# Minibinder variants against a CatB-related O-acetyltransferase

A tyrosine in a helix near the N-terminus is the landmark of this site on the target, a bacterial CatB-related O-acetyltransferase. The starting design, a 65-residue minibinder, surrounded it with two helices.

Target sequence: MRSATARDFMSKYHGVDVGAYSYGDCFDPAIIPPGISIGRYVSIARGVRMFTQNHPLDRVSTHPFFYEACPGVSATADLPPGHLEIGHDVWLGCNAIITPGCHRIGNGAVIGAGAVVTRDVPAYAIVAGSPAKTIRDRFTPAQAERLEASEWWNLSEAEVRARMPEFTALLSSHE

Starting binder: SEEAKEVEELRELLSFLRMSADYWFKKYPKSKSKAKKKKYIEEMKKDLYKLFPNNPELIDEVLDA

Modelled complex:
């Protein structure tokens, strides 16, 4: 878990926003590209990689020579900036790969170990495989709606611990 | 000690920031990127001097390398 100072500098100077109580060992400029925001209470396992840009597929070649701004070859600007938003309470399993086709991973989603995510993941969905597919949801729609409304992730660890019975009750079976 | 912990934290942050600067300016031709990289590093230094006023020489040592 990074200090508040480290998160501020990472946001300002590398373009990566990370909420409190989130952790992982991918927060290295050589590993994580800019254009990524990560919510609170996110768990990022070892070996997770996130990518925000693909080479264009509609040029003579996919080599950067054919799409990077270069006088005499291309008059257009370089590729548009990429982006990815990861919500709160997401778990990214060991060695998962998030490809540029994914722009949003919803709150409470789970990305299985070794999954290759090629499109957006809905809140509370569990996805796995390559390409990743939804296996199931963590909760019924009613349970997910109550958790979303609670916004429990805006609380500190101490506040969550003190109110744990209240949050546990949101998962009651009366749909 | 508290001073030693602050210096260790500052060294880790400086390593991160140096690597971030290298990331942003590897994609540009060397002639175009030198002035931009220098300006980017000077902005970092201003923020760091405010937050770590007792260690200006360490900030300069790592970021000017």
């Amino acid at each position: 878990m990074r200090s508040a100072t480290a998160r501020d500098f990472m946001s300002k100077y590398h373009g990566v926003d990370v909420g409190a109580y989130s952790y992982g060992d991918c927060f290295d400029p050589a590993i994580i590209p800019p254009g990524i925001s990560i919510g609170r209470y996110v768990s990022i396992a070892r070996g997770v990689r996130m990518f925000t840009q693909n080479h264009p597929l509609d040029r003579v070649s996919t080599h950067p020579f054919f799409y990077e701004a270069c006088p005499g070859v291309s008059a257009t600007a370089d590729l548009p900036p990429g982006h990815l938003e990861i919500g709160h309470d997401v778990w990214l399993g060991c060695n998962a790969i998030i490809t540029p086709g994914c722009h949003r991973i919803g709150n409470g989603a789970v990305i299985g170990a070794g999954a290759v995510v090629t499109r957006d993941v809905p809140a509370y969905a569990i996805v796995a495989g390559s390409p990743a597919k939804t296996i199931r949801d963590r909760f019924t729609p009613a349970q997910a709606e109550r958790l979303e409304a609670s916004e429990w992730w805006n609380l500190s660890e101490a506040e969550v611990r003190a109110r744990m019975p209240e949050f546990t009750a949101l998962l009651s079976s009366h749909e | 000690s508290e001073e030693a912990k602050e210096v260790e934290e500052l060294r880790e942050l400086l390593s991160f920031l140096r690597m971030s600067a290298d990331y942003w300016f590897k994609k540009y031709p060397k002639s175009k990127s030198k002035a931009k990289k220098k300006k980017y590093i000077e902005e970092m230094k201003k923020d760091l001097y405010k937050l770590f006023p007792n260690n200006p020489e360490l900030i300069d040592e790592v970021l000017d390398a």

That tyrosine, target Y13, was hydrogen-bonded to binder S20, W24, Y40, E43 and D47. Nearby, target F9 lay against binder L13, L17, D47, L48 and L51. All structures here were computed, and each change in binding reflects a model's assessment of the variant's interface rather than a measurement.

1. The first variant was S20I/M44K. In the starting design, binder S20 hydrogen-bonded to target H14 and the Y13 backbone, and binder M44 rested on target Y13. Introducing the pair gave a large decline in predicted binding. The model could not place the variant reliably. Isoleucine cannot make serine's side-chain hydrogen bonds, and lysine brings charge to a packing position, so either could have been responsible.

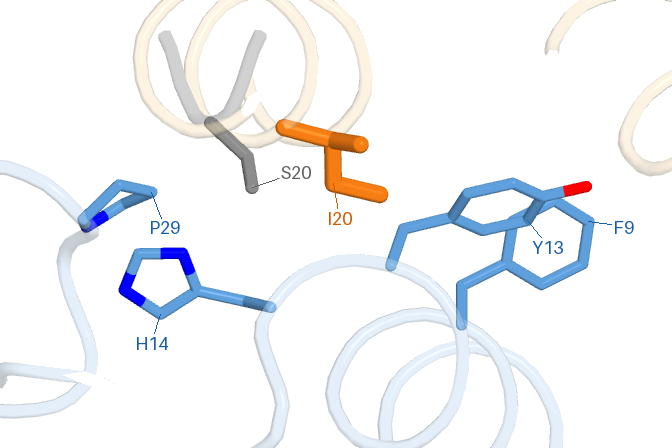
S20I laid onto the earlier design's pose near target F9, Y13, H14 and P29, with the old side chain gray, the new one orange and target residues blue. These views use one predicted model apiece and draw its polar contacts as dashes; some don't hold up in repeat predictions, and the text doesn't count them.

2. S20A/E43A changed the same serine along with binder E43, whose backbone hydrogen-bonded to target Y13. Predicted affinity for the target worsened. No dependable bound structure emerged. Alanine should fit wherever serine does, which suggests that the hydroxyl mattered, although E43A may have contributed.

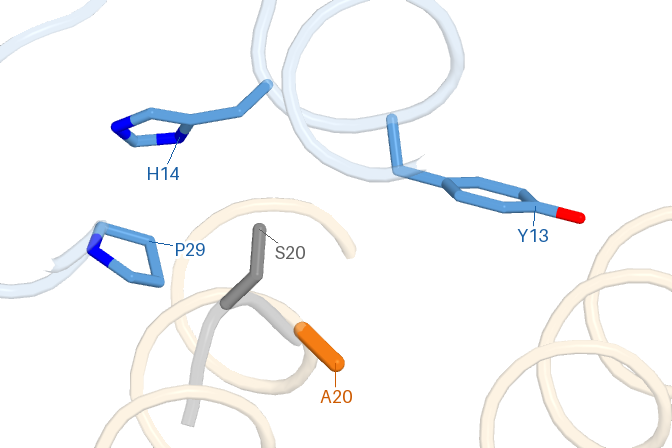
S20A with target Y13, H14 and P29.

3. F16V/M44F replaced binder F16, which lay against target M10, H14 and P29, and the methionine on target Y13. The effect on modelled binding was negative. The binder's position became uncertain. Valine may have been too short to fill the space left by the ring, or a rigid phenylalanine may have fitted poorly beside the target tyrosine.

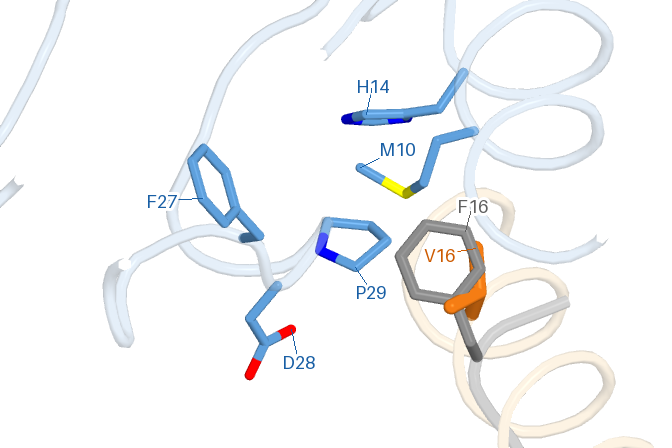
F16V with target M10, H14, F27, D28 and P29.

4. F16I/M19G changed that phenylalanine again, together with binder M19, which touched target P29. With these replacements came a large improvement in predicted binding, and the variant became the best design so far. I16 nestled among target R2, A6, F9 and M10, while G19 only grazed target P29. Binder E12 gained a salt bridge to target R2, and binder L13 reached target T5 and A6. Removing bulk probably let the binder's first helix settle along the target's N-terminal helix, though neither replacement was tested alone.

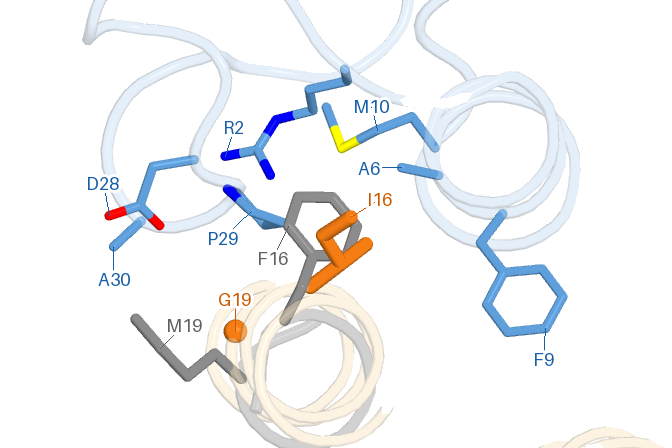
F16I/M19G with target R2, A6, F9, M10, D28, P29 and A30.

5. L13I/Y23K was built on this new design, where binder L13 touched target T5, A6 and F9, and binder Y23 covered target H14 and P34. Computed affinity fell sharply. I13 kept the same partners, but K23 exchanged the ring's packing for a hydrogen bond to the backbone of target P29. The binder shifted, and its E9 reached target S3, while the losses included the hydrogen bond from binder W24 to target Y13. The aromatic ring may have helped hold the helix in register.

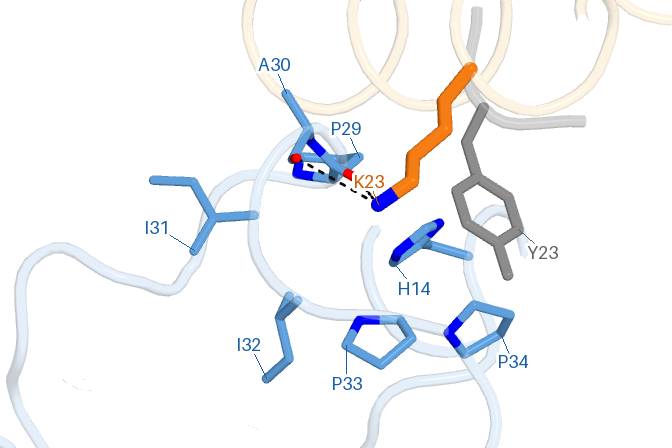
Y23K with target H14, P29, P33 and P34 among the residues drawn.

6. L17I/K27A altered binder L17, which sat against target F9 and Y13, and binder K27, which only brushed target Q53 and E68. The predicted effect on binding was strongly negative. The model found no convincing complex. Isoleucine branches closer to the backbone than leucine and may have fitted the aromatic pair badly, but the loss of the lysine could also have counted.

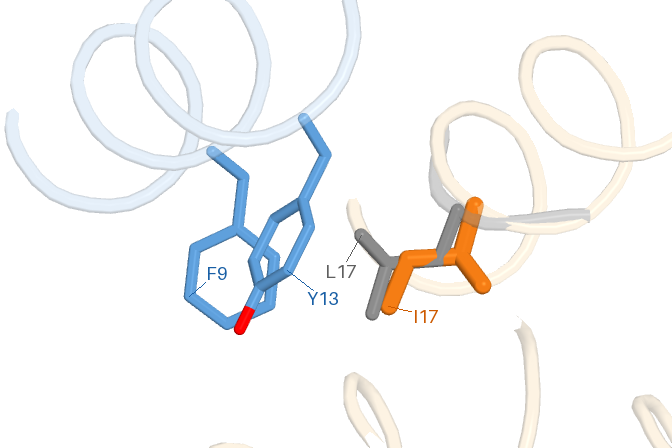
L17I with target F9 and Y13.

7. G19W/K30Y put aromatic rings at binder G19, at the edge of target P29, and at binder K30, a loop residue that touched target A69 and hydrogen-bonded to its backbone. Introducing them brought a steep decline in expected binding. The variant could not be positioned with confidence. Tryptophan may have crowded a spot where the helix approached the target closely, and tyrosine may have disrupted the loop contact.

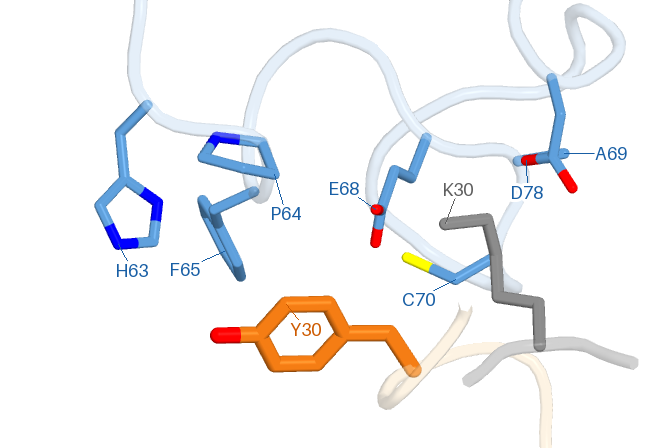
K30Y laid onto the earlier design's pose, with target residues including E68, A69 and C70.

8. E43S/M44E replaced neighbors on the binder's second helix. Both leaned on target Y13, and E43 by now also formed a salt bridge with target K12. Modelled affinity was far worse. No trustworthy arrangement was found. Serine could not have kept the salt bridge, and a carboxylate is probably a poor substitute for methionine against an aromatic ring.

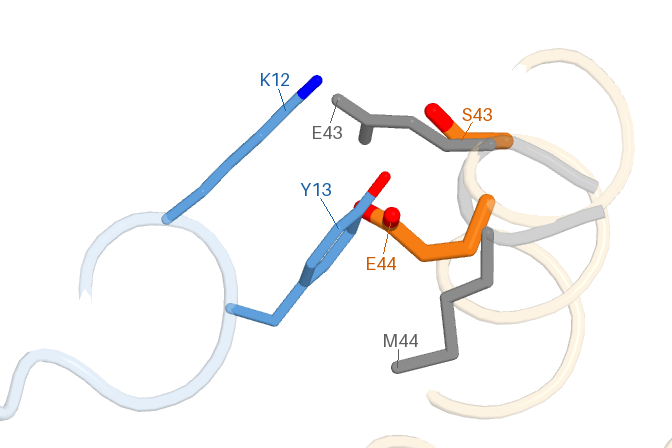
E43S/M44E laid onto the earlier design's pose beside target K12 and Y13.

9. K30Y/D47Y changed the loop lysine at target A69 together with binder D47, which touched target F9, formed a salt bridge with K12 and hydrogen-bonded to Y13. The effect on computed binding was heavily negative. The binding mode was left unresolved. Losing a compact acid beside the target lysine is a plausible cause, but K30Y also appeared in variant 7 and could have hurt both.

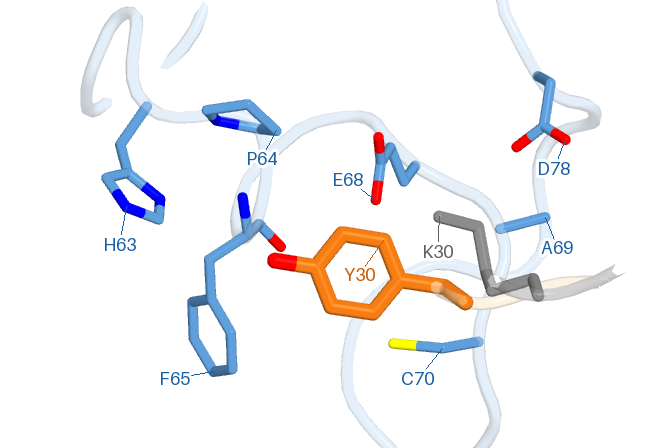
K30Y overlaid on the earlier design's pose, with target residues including F65, E68, A69 and C70.

10. I16L/K30R made conservative changes to the isoleucine among target R2, A6, F9 and M10 and the lysine at target A69. Together they produced a decline in predicted binding. L16 touched target R2 and F27, leaving the helix residues behind, and binder E12 lost its salt bridge to target R2. R30 reached target C70 and formed a salt bridge with target E68, which apparently did not compensate. Since leucine and isoleucine are isomers, shape may matter at position 16 as well as size.

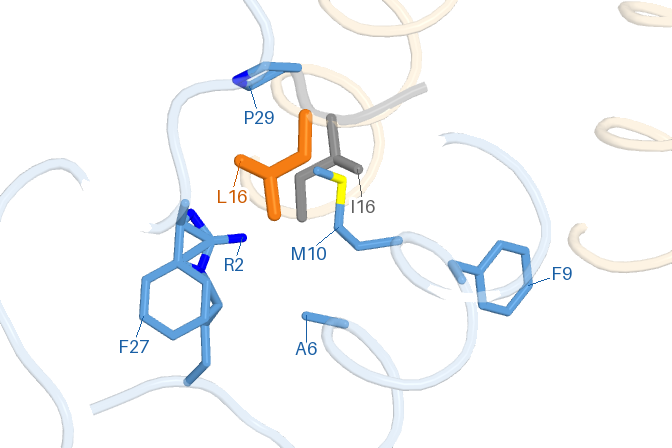
I16L with target R2, A6, F9, M10, F27 and P29.

11. E6K/K46R changed one residue on each binder helix, neither in lasting contact with the target. Predicted affinity improved, and this became the best design so far, with F16I/M19G carried along. Neither K6 nor R46 engaged the target steadily, so their contacts do not explain the gain. An indirect effect through overall charge or helix stability is possible.

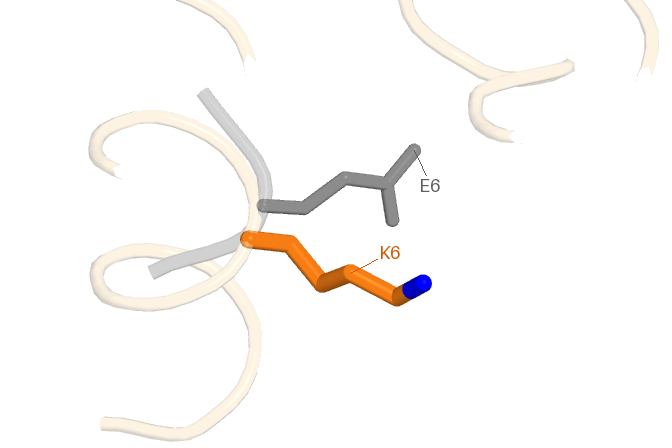
E6K, with no target residue close enough to be drawn.

12. L17A/L51Y, made on the updated design, replaced the leucine against target F9 and Y13 and binder L51, which skimmed target T5 and F9. The effect on expected binding was strongly negative. A17 still touched target F9 but no longer reached Y13, and Y51 found no stable partner. Binder E43 also lost its salt bridge to target K12 and its packing against Y13. Shortening the leucine probably left a gap beside the target tyrosine.

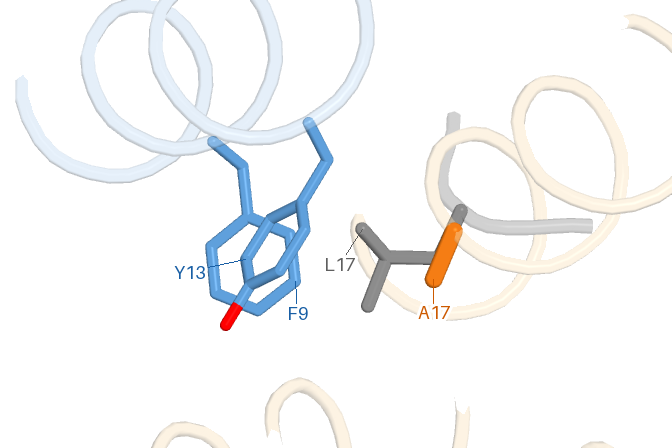
L17A with target F9 and Y13.

13. I16T/Y23W changed binder I16, now resting on target A6 and M10, and the tyrosine over target H14 and P34. Introducing both led to a large drop in modelled binding. T16 touched target P29 instead, while W23 kept the old partners and added target P33. Binder Y28 and L51 gained contacts with target D78 and F9, respectively, but binder E43 again lost its salt bridge and packing. A smaller, polar threonine probably suited the nonpolar patch poorly, though the larger ring may share the blame.

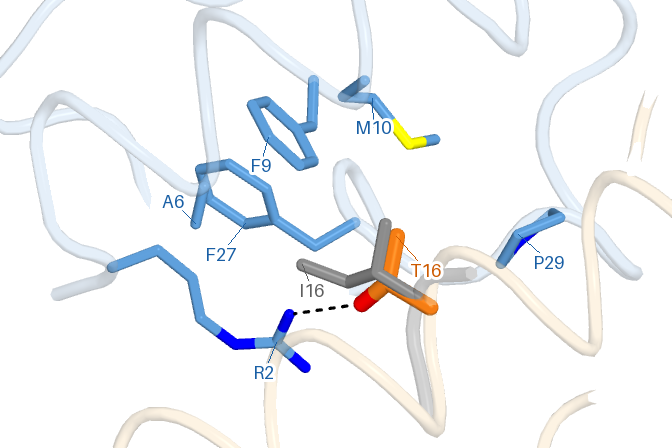
I16T with target R2, A6, F9, M10, F27 and P29.

14. L17M/S20R replaced the leucine on target F9 and Y13 and the serine bonded to target Y13 and H14. Computed affinity worsened greatly. The model gave no reliable placement. Arginine was probably too large for the serine's niche, which would fit variants 1 and 2 if this position needs both small size and a hydroxyl. The methionine's part could not be separated out.

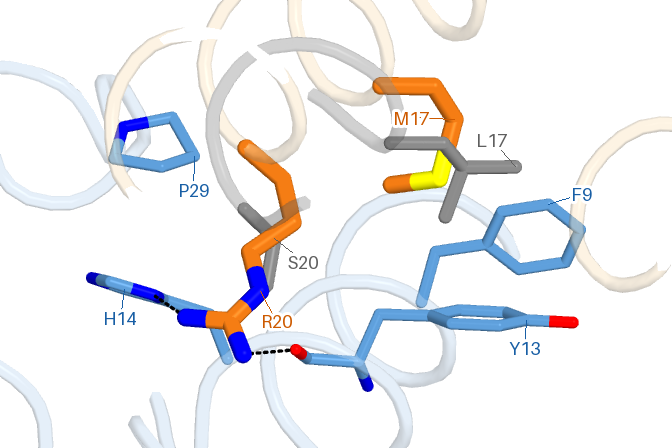
L17M/S20R with target F9, Y13, H14 and P29.

15. E12R/L17I reversed the charge of binder E12, the salt-bridge partner of target R2, and again altered the leucine on target F9 and Y13. The predicted effect on binding was severely negative. No credible complex was obtained. Repulsion between the arginines is a reasonable explanation, but L17I was shared with variant 6 and might have been enough alone.

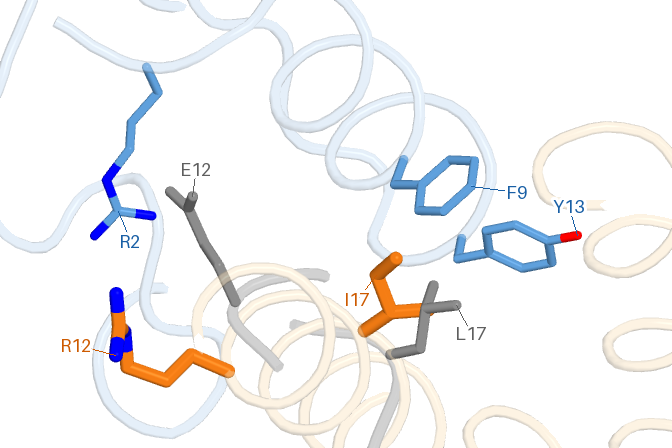
E12R/L17I laid onto the earlier design's pose near target R2, F9 and Y13.

16. Y23H/K27Q changed the tyrosine on target H14 and P34 and binder K27, which in the best design so far hydrogen-bonded to target Q53. The pair gave a large decline in predicted binding. H23 retained both partners, whereas Q27 made no persistent contact. The lost hydrogen bond, weaker packing by a smaller and more polar ring, or both may have been the cause.

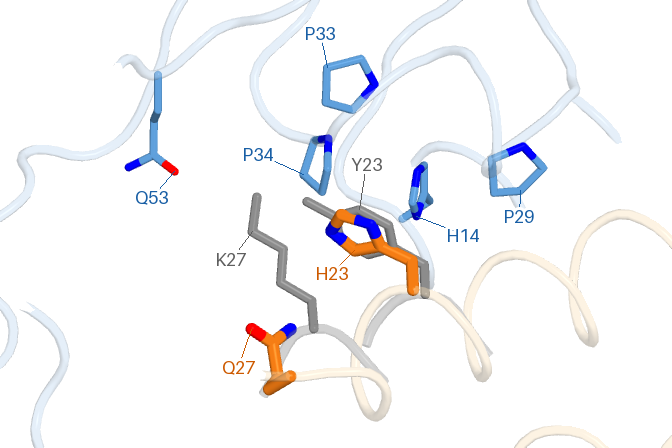
Y23H/K27Q with target H14, P29, P33, P34 and Q53.

The best design overall was variant 11, which carried E6K/F16I/M19G/K46R. It had a confidently modelled interface and was predicted to bind far better than the start.

Final binder: SEEAKKVEELRELLSILRGSADYWFKKYPKSKSKAKKKKYIEEMKRDLYKLFPNNPELIDEVLDA

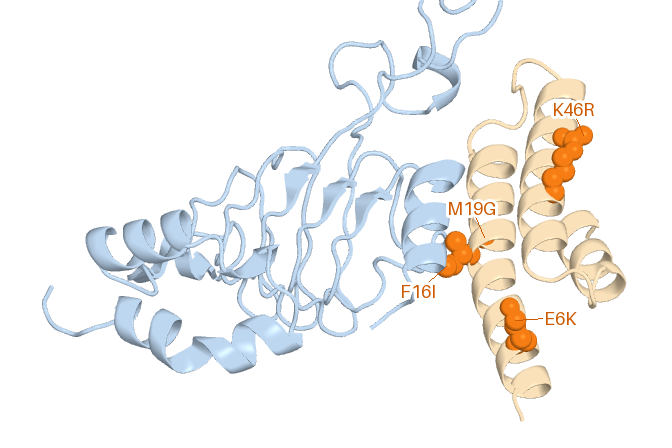
The whole final complex, with the target pale blue, the binder pale orange and the side chains that differ from the start as orange spheres.

The predictions favor a binder that encloses target F9 and Y13 with nonpolar side chains, here L13, L17, M44 and L48. They also favor hydrogen bonds to the target Y13 backbone from a small serine at binder position 20 and from W24 and Y40. Isoleucine at 16, paired with glycine at 19, suited the surface around target A6 and M10, and tyrosine at 23 suited target H14 and P34. Acids at binder positions 12, 43 and 47 matched target R2 and K12, while binder K27 reached target Q53.

The computed results argue against bulk at binder positions 19 and 20, reshaping L17, shortening I16, placing charge at 44, replacing Y23 or removing those acids. Because the replacements all came in pairs, each preference for a single position remains an inference.